The target is a bacterial Roadblock/LAMTOR2 domain-containing protein.

Target sequence: MTDTPIIMREQQYEQINAVLQKLRADSQARVVFLVDKNGQPIAIQGEIGGLDTTGLASLAAGNVAATGGMARLIGEKEFPTLSHEGERESIYISVLGRTLLVVVFDERSSLGLVKLRVRQASQELAVIFDEIARTSGERRAEDLSAFAEITDEDIDSLFR

Starting nanobody, numbered sequentially along the chain: QVQLQESGGGLVQAGDSLRLSCAASGRTFSIGAMGWFRQAPGKEREFVAASGINTLYADSVKGRFTISRNNAKNTVYLQMNSLKPEDTAVYYCVASSWYGADVLRAASGAEYWGQGTQVTVSS

The two are predicted to dock like this:
């Protein structure tokens, strides 16, 4: 693994999925998904049949990386959002810390509605991500210092 | 590139149990969810079970089948209890890079497929 792994519990994953389900419904999107900046896919909701979801996730991450140079040339540290308008479908990408929130939508929606709902979803996701980061660091330190009753399954997932 | 190899299929009687195994090899660090599809003669492939951050089962197997996983061995198991003739199928191991198992509800979400193992349940 090239980066520090994300340690995510099933409950946190379900919270993320609930946010994505709401985002898709509220924005009337075809599909919404969450990927890390290396293109590793985390969660997806919507019409995924027939879609190369892994390829799209990788390209979204590459797109954000590639446009970073453009941002710096005009005095920005990064573009926090990217929008790509196609003839029938469009893609909106929002950078959220170490992750990207990606929305694929068509004429049933609009860029304005998508932007609004993504902003709302990003606020909810940020809270969940903060808890994931805090819980992962606290769990390791707390478990080691407290000599907690760690199960064999927990030891296998964290350390031996 | 990930390779999946199933084992444990065979012929059993209705009511029997059978355990399938699937070992992944190759670039296994990219694997997130793993699971099982099956295809009965003359039918389309159908989802059976998947294990990732979460665990999912098809309604037709809930309570009878249990999916489990040994991440250290990159192996997924399907414990099949109370087998019925309707469970007769080729069982395919599947895998995806997505962390959540939800992607494996659709065959298009399975990035890697095994060759399949035959399970036959006679009455």
């Amino acid at each position: 693994m090239t980066d520090t792994p994300i340690i995510m519990r099933e409950q946190q994953y379900e919270q993320i999925n609930a946010v994505l389900q709401k985002l898709r419904a509220d924005s009337q999107a075809r599909v919404v998904f969450l990927v890390d900046k290396n293109g590793q896919p985390i969660a997806i909701q919507g019409e995924i049949g027939g879609l190369d979801t892994t390829g799209l996730a990788s390209l979204a991450a590459g797109n954000v990386a590639a446009t970073g140079g453009m941002a710096r040339l005009i005095g920005e540290k990064e573009f926090p959002t990217l929008s790509h308008e196609g003839e029938r479908e469009s893609i909106y990408i929002s950078v959220l810390g170490r992750t990207l929130l990606v929305v694929v939508f068509d004429e049933r929606s609009s860029l304005g509605l998508v932007k609004l709902r993504v902003r709302q979803a990003s606020q909810e996701l940020a809270v969940i991500f903060d808890e994931i980061a805090r819980t992962s660091g606290e769990r390791r330190a707390e478990d080691l210092s407290a000599f907690a009753e760690i199960t064999d399954e927990d030891i296998d997932s964290l350390f031996r | 590139q990930v390779q999946l190899q199933e084992s444990g299929g065979g012929l059993v009687q209705a009511g029997d149990s059978l355990r399938l195994s699937c070992a992944a090899s190759g670039r296994t660090f990219s694997i997130g969810a793993m699971g099982w599809f099956r295809q009965a003669p003359g039918k389309e492939r159908e989802f059976v079970a998947a294990s990732g951050i979460n665990t999912l089962y098809a309604d037709s197997v809930k309570g009878r089948f249990t999916i489990s996983r040994n991440n250290a061995k990159n192996t997924v198991y399907l414990q099949m209890n109370s087998l019925k003739p309707e469970d007769t199928a080729v069982y395919y191991c599947v895998a995806s890079s997505w962390y959540g198992a939800d992607v494996l509800r659709a065959a298009s979400g399975a990035e890697y497929w095994g060759q399949g193992t035959q399970v036959t349940v006679s009455s």

All structures here were computed, as was every verdict on whether a change strengthened, weakened or maintained binding; nothing was measured.

## Trial 1: S30G

The binder's S30, in CDR1, had no steady contact with the target. Replacing it with glycine raised predicted affinity, and S30G was carried forward. G30 made no steady contact either, but the pose shifted. The contacts don't explain the gain, though a more flexible loop may have helped.

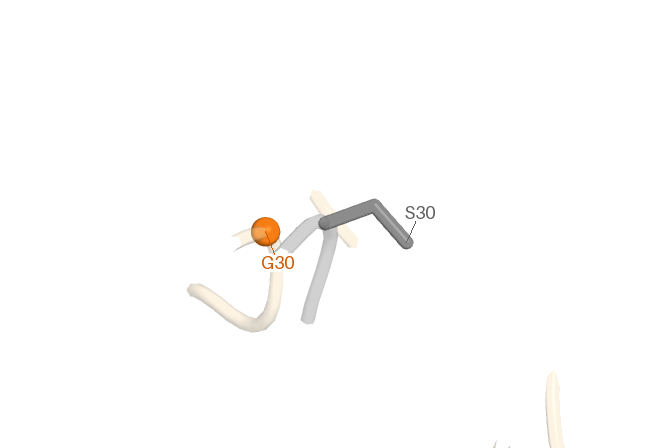
S30G, with no target residue near enough to draw; close-ups show old side chains in gray, new ones in orange and target residues in blue. Throughout, dashed lines are the polar contacts of just the one model drawn; the text counts only contacts that most of the models share.

## Trial 2: G52D/T55I/S108T

In CDR2, G52 had no lasting contact and T55 grazed the target's E10. In CDR3, S108 rested on the target's G50 and hydrogen-bonded to the backbone of I48 and G50.

The variant ranked worse than the best design so far. It could not be placed reliably on the target, leaving the substitution responsible unknown.

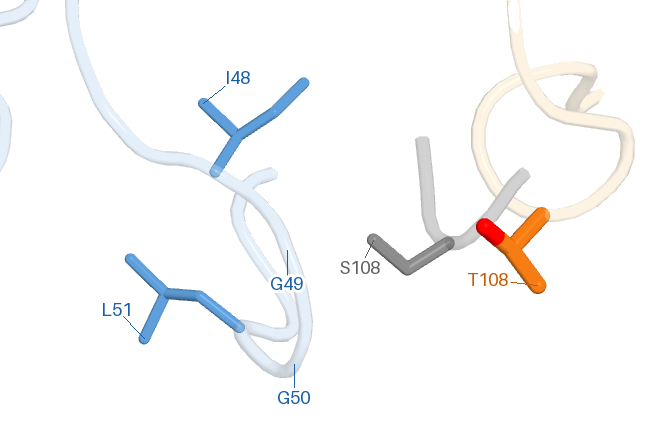
S108T beside target residues I48, G49, G50 and L51.

## Trial 3: T55D/Y99H/S108H

T55 and S108 changed again, along with Y99, which lay against the target's Q40 and I42 and shared a backbone hydrogen bond with P41.

Predicted affinity fell sharply, and the binding arrangement became uncertain. An aspartate near the target's E10 could have been repelled, but either histidine might also have been at fault.

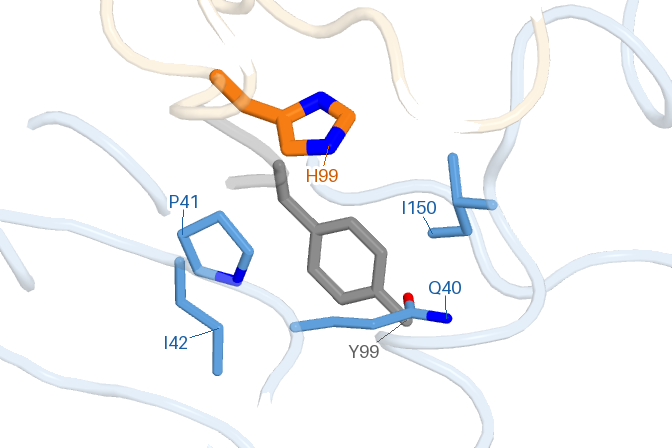
Y99H with the target's Q40, P41, I42 and I150.

## Trial 4: G52D/N54D

This pair brought two acids into CDR2. G52 made no steady contact, while N54 leaned on the target's Y13 and hydrogen-bonded to E14.

The result was a large predicted loss, with no dependable pose. Extra negative charge plausibly suited the helix bearing E10 and E14 poorly, though neither substitution was tested alone.

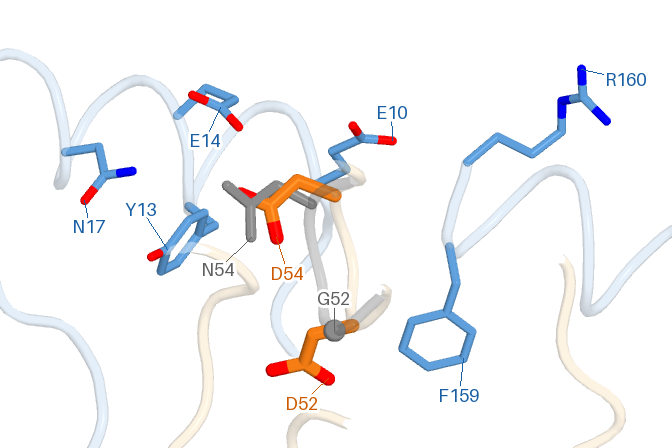
N54D and G52D near target residues including E10, Y13, E14 and N17.

## Trial 5: S51R

S51, also in CDR2, had no stable contact with the target. With arginine there, predicted affinity was essentially unchanged, and the substitution was not kept. The pose shifted and R51 brushed the target's D156, apparently too lightly for the opposite charges to matter.

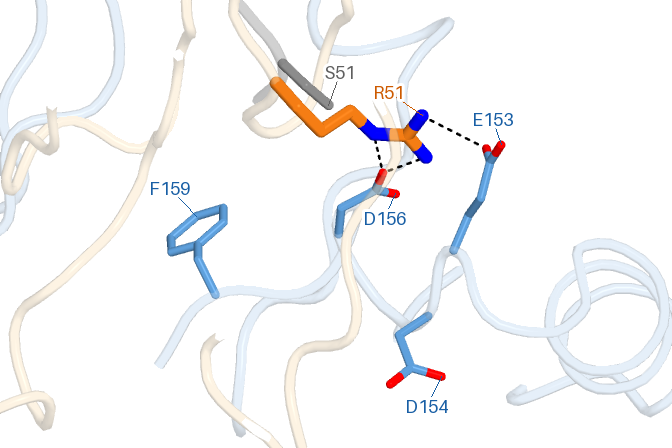
S51R with the target's E153, D154, D156 and F159.

## Trial 6: S97P/W98F/Y99L

Three neighbors in CDR3 changed together. S97 made a backbone hydrogen bond to the target's Q40, and Y99 touched Q40 and I42. Between them, W98 contacted F33, P41 through I44, T53 and A57, and hydrogen-bonded to T53 and T54.

The trio ranked better and became the best design so far. In a shifted pose, P97 kept the Q40 bond and added contact with P41 and T54. L99 preserved the tyrosine's contacts, including the backbone bond to P41. F98 covered the same patch except F33, without the hydrogen bonds. The binder's E111 also lost its bond to T54 and came near the like-charged D52.

Nonpolar fit and a loop stiffened by proline may have outweighed those costs, but the credit belongs to the set.

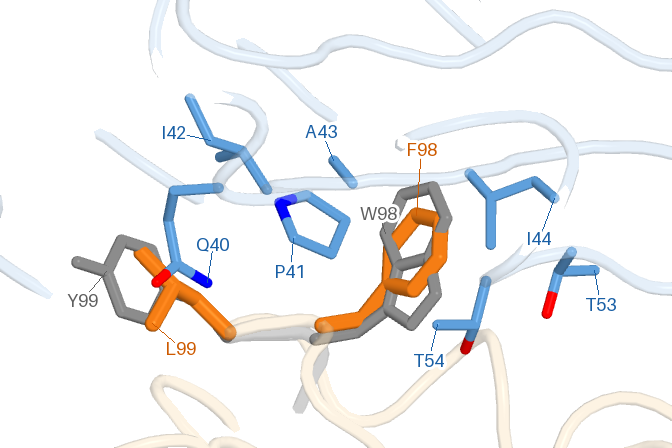
W98F and Y99L against the target's Q40 through I44, T53 and T54.

## Trial 7: V103Y/G109V

V103 nestled against the target's I44 and T53, and G109 only skimmed I48 and T53. Enlarging both brought a steep drop in predicted affinity. No trustworthy complex emerged, perhaps because one or both side chains crowded the surface around T53.

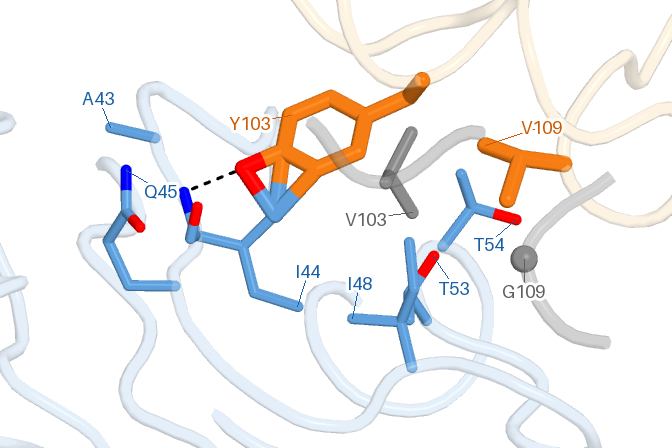
V103Y and G109V near the target's I44, I48, T53 and T54.

## Trial 8: P97R/D102S

P97 touched the target's P41 and T54 and held the backbone bond to Q40. D102 hydrogen-bonded to Y13, N17 and Q45.

This variant ranked far worse, and its position on the target was unclear. Serine may have been too short to maintain the aspartate's bonds, and arginine may have fitted poorly in the proline's place.

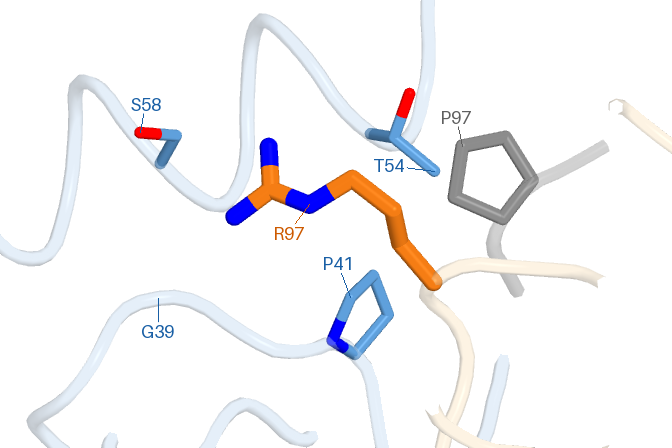
P97R beside target residues G39, P41, T54 and S58.

## Trial 9: N54V

In the best design so far, N54 sat against the target's E10 and Y13. Valine in its place caused a large predicted loss.

The pose shifted, and V54 met M8 and Y13 instead. The binder's I53 left E10 for I6 and a backbone bond with M8, and its I31 bonded to Q40. Meanwhile, P97 lost the target's P41 and F98 lost I42. A neutral polar side chain probably suited the acidic helix better, and the new contacts seem not to have made up for a loosened CDR3.

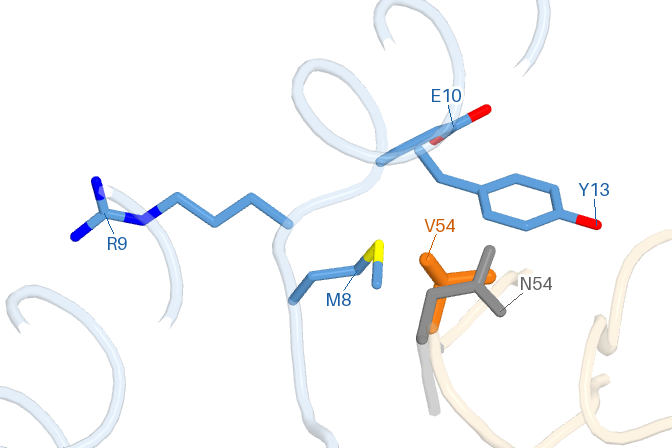
N54V with the target's M8, R9, E10 and Y13.

## Trial 10: I53Y/P97V

The binder's I53 contacted the target's E10 and Y13, while P97 lay against P41 and T54. Predicted affinity fell a long way with this pair.

Y53 traded E10 for M8, and V97 retained all the proline's contacts. Elsewhere, F98 lost the target's I42, and E111 drew away from both T54 and D52. Either the larger ring or the loss of proline's rigidity could have unsettled CDR3.

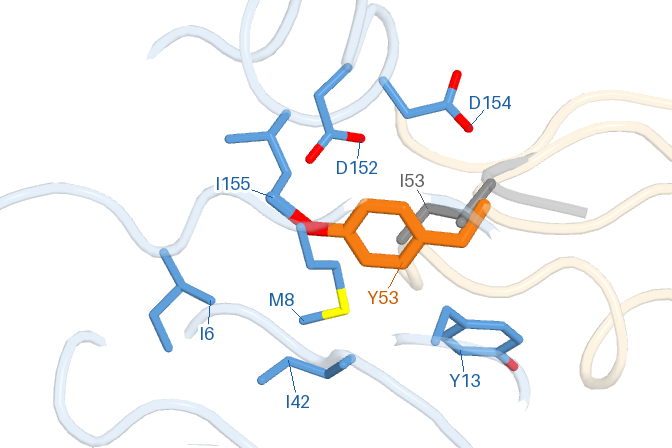
I53Y among target residues including I6, M8, Y13 and I42.

## Trial 11: S96G/F98Q/G109N

S96 lightly touched the target's T54, as G109 did I48 and T53. F98 spanned P41 through I44, T53 and A57.

The combination ranked much worse and gave no reliable pose. Putting polar glutamine on a largely hydrophobic patch was a likely cause, although the other substitutions could have contributed.

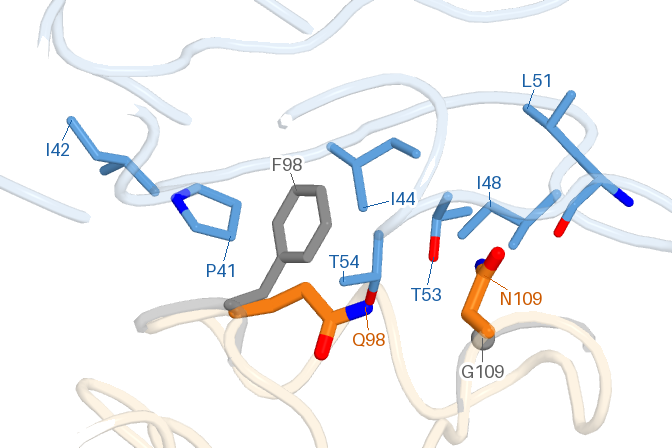
F98Q and G109N near the target's P41, I42, I44, I48 and T53.

## Trial 12: P97M/F98Y/G109L

These substitutions replaced P97 beside the target's P41 and T54, F98 on its hydrophobic patch, and G109 at the edge of I48. Together they produced a predicted loss.

M97 kept the proline's contacts and L109 settled against I48. Y98 hydrogen-bonded to T53 but lost I42 and A57. As the pose shifted, the binder gained contacts from G30 to Q40 and D102 to Y13, while I53 lost E10, V103 lost I44 and D102 lost its Q45 bond. The additions apparently did not repay the lost packing.

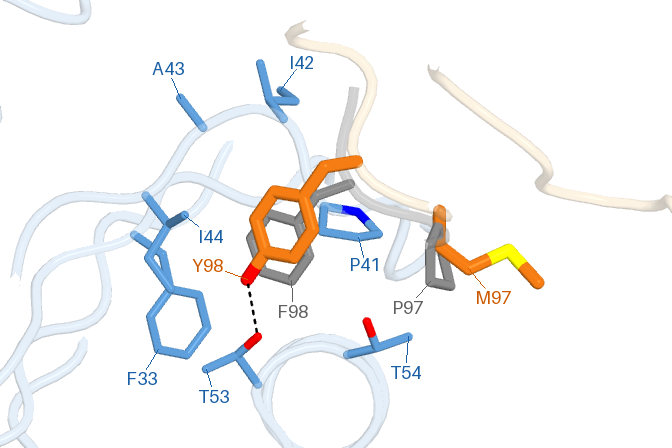
F98Y and P97M with the target's F33, P41 through I44, T53 and T54.

## Trial 13: D102G

This substitution removed the side chain of D102, which hydrogen-bonded to the target's Y13, N17 and Q45. Predicted affinity dropped steeply, and the binder had no well-defined placement. This single change suggests that the aspartate was a polar anchor, consistent with the result for the pair containing D102S.

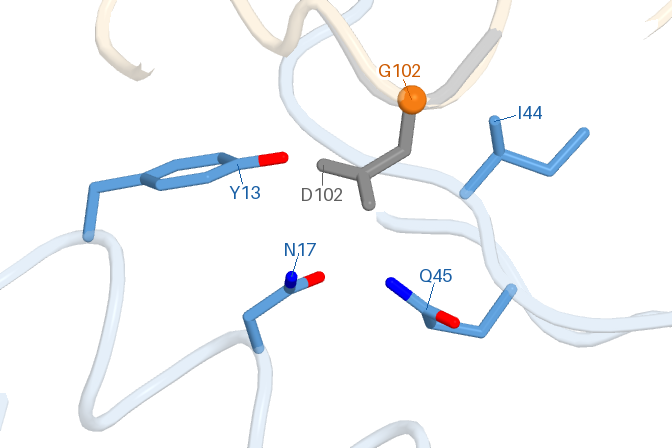
D102G facing target residues Y13, N17, I44 and Q45.

## Trial 14: P97L/G100L/A101I

Alongside P97 and its contacts with the target's Q40, P41 and T54, two small residues changed. G100 shared a backbone hydrogen bond with I42, and A101 just reached Y13.

The design ranked far worse, without a credible pose. Added bulk may have disrupted the close approach between CDR3 and the target's strand.

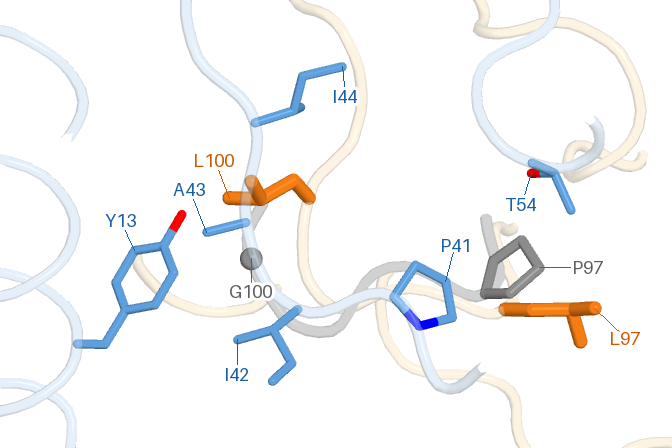
P97L and G100L near the target's Y13, P41 through I44, and T54.

## Trial 15: A106M/S108D

A106 touched only the target's I48. S108 rested on G50 and bonded to the backbone of I48 and G50. Predicted affinity rose, and both substitutions were carried forward.

M106 stretched across I44, Q45, G46 and I48, while D108 lay against I48 and G49 without the serine's bonds. The pose shifted, restoring the hydrogen bond from the binder's E111 to T54. D102 gained packing with Y13 but lost its Q45 bond and neared the like-charged E14. I53 lost E10, and F98 lost A57.

Methionine's wider reach is an appealing explanation, but its effect was not separated from the aspartate's.

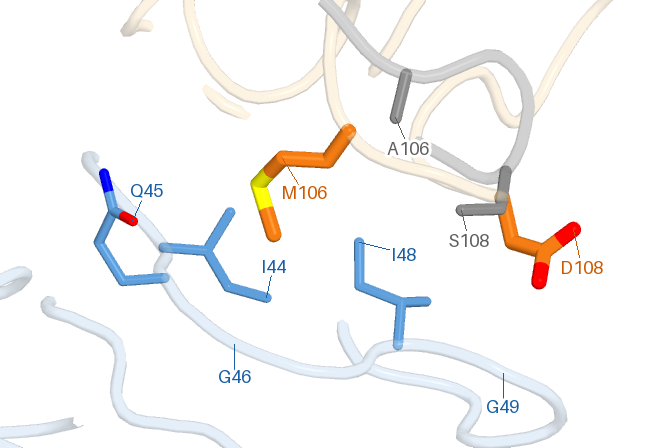
S108D and A106M beside the target's I44, Q45, G46, I48 and G49.

## Trial 16: P97F/F98I/A107L

P97 now touched the target's T54 and bonded to Q40, F98 covered F33, P41 through I44 and T53, and A107 grazed I48.

A large predicted loss followed, and the pose could not be trusted. All three replacements were hydrophobic, so shape was the likelier problem.

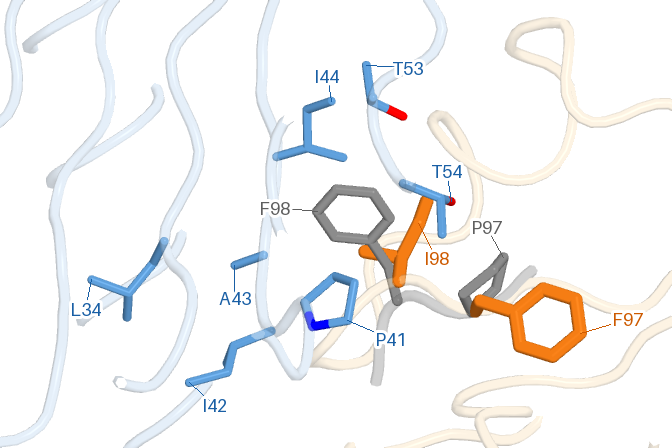
F98I and P97F near target residues L34, P41 through I44, T53 and T54.

## Trial 17: F98L

Here F98 alone changed, at the center of its contacts with the target's F33, P41 through I44 and T53. Leucine ranked far worse and left the binding arrangement unresolved. Although nonpolar, it probably could not fill the space that a broad, flat ring did.

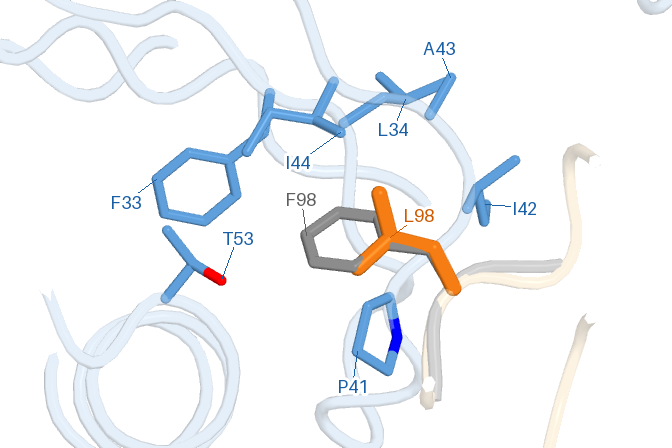
F98L with the target's F33, L34, P41 through I44, and T53.

## What this target wants

The best design overall came from trial 15 and carried S30G/S97P/W98F/Y99L/A106M/S108D. It ranked far better than the start, with a confidently predicted interface.

Final sequence: QVQLQESGGGLVQAGDSLRLSCAASGRTFGIGAMGWFRQAPGKEREFVAASGINTLYADSVKGRFTISRNNAKNTVYLQMNSLKPEDTAVYYCVASPFLGADVLRMADGAEYWGQGTQVTVSS

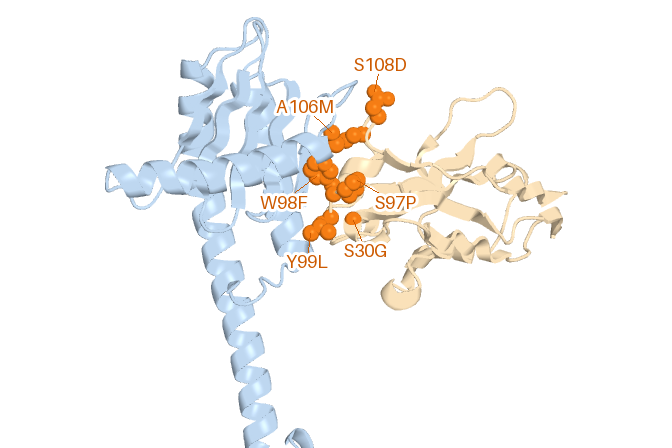
The final complex, with the target in pale blue, the binder in pale orange and side chains that differ from the start as orange spheres.

The predictions favor an interface carried by CDR3. Binder position 98 needs an aromatic ring, with phenylalanine in the best design, against the target's F33, P41 through I44 and T53. Around it, P97, L99 and G100 make backbone hydrogen bonds to the target's Q40 through I42. Aspartate at 102 supplies bonds to Y13 and N17, and in CDR2, neutral polar N54 meets E10, Y13 and E14, with I53 also on Y13.

Evidence from combined substitutions favors proline at 97, leucine at 99, a compact valine at 103, and methionine at 106 reaching across the target's I44 and I48, paired with aspartate at 108.

The clearest things to avoid are leucine at 98, glycine at 102 and valine at 54. Less certainly, the predictions also discourage extra acids in CDR2 and added bulk at 100, 101 or 109.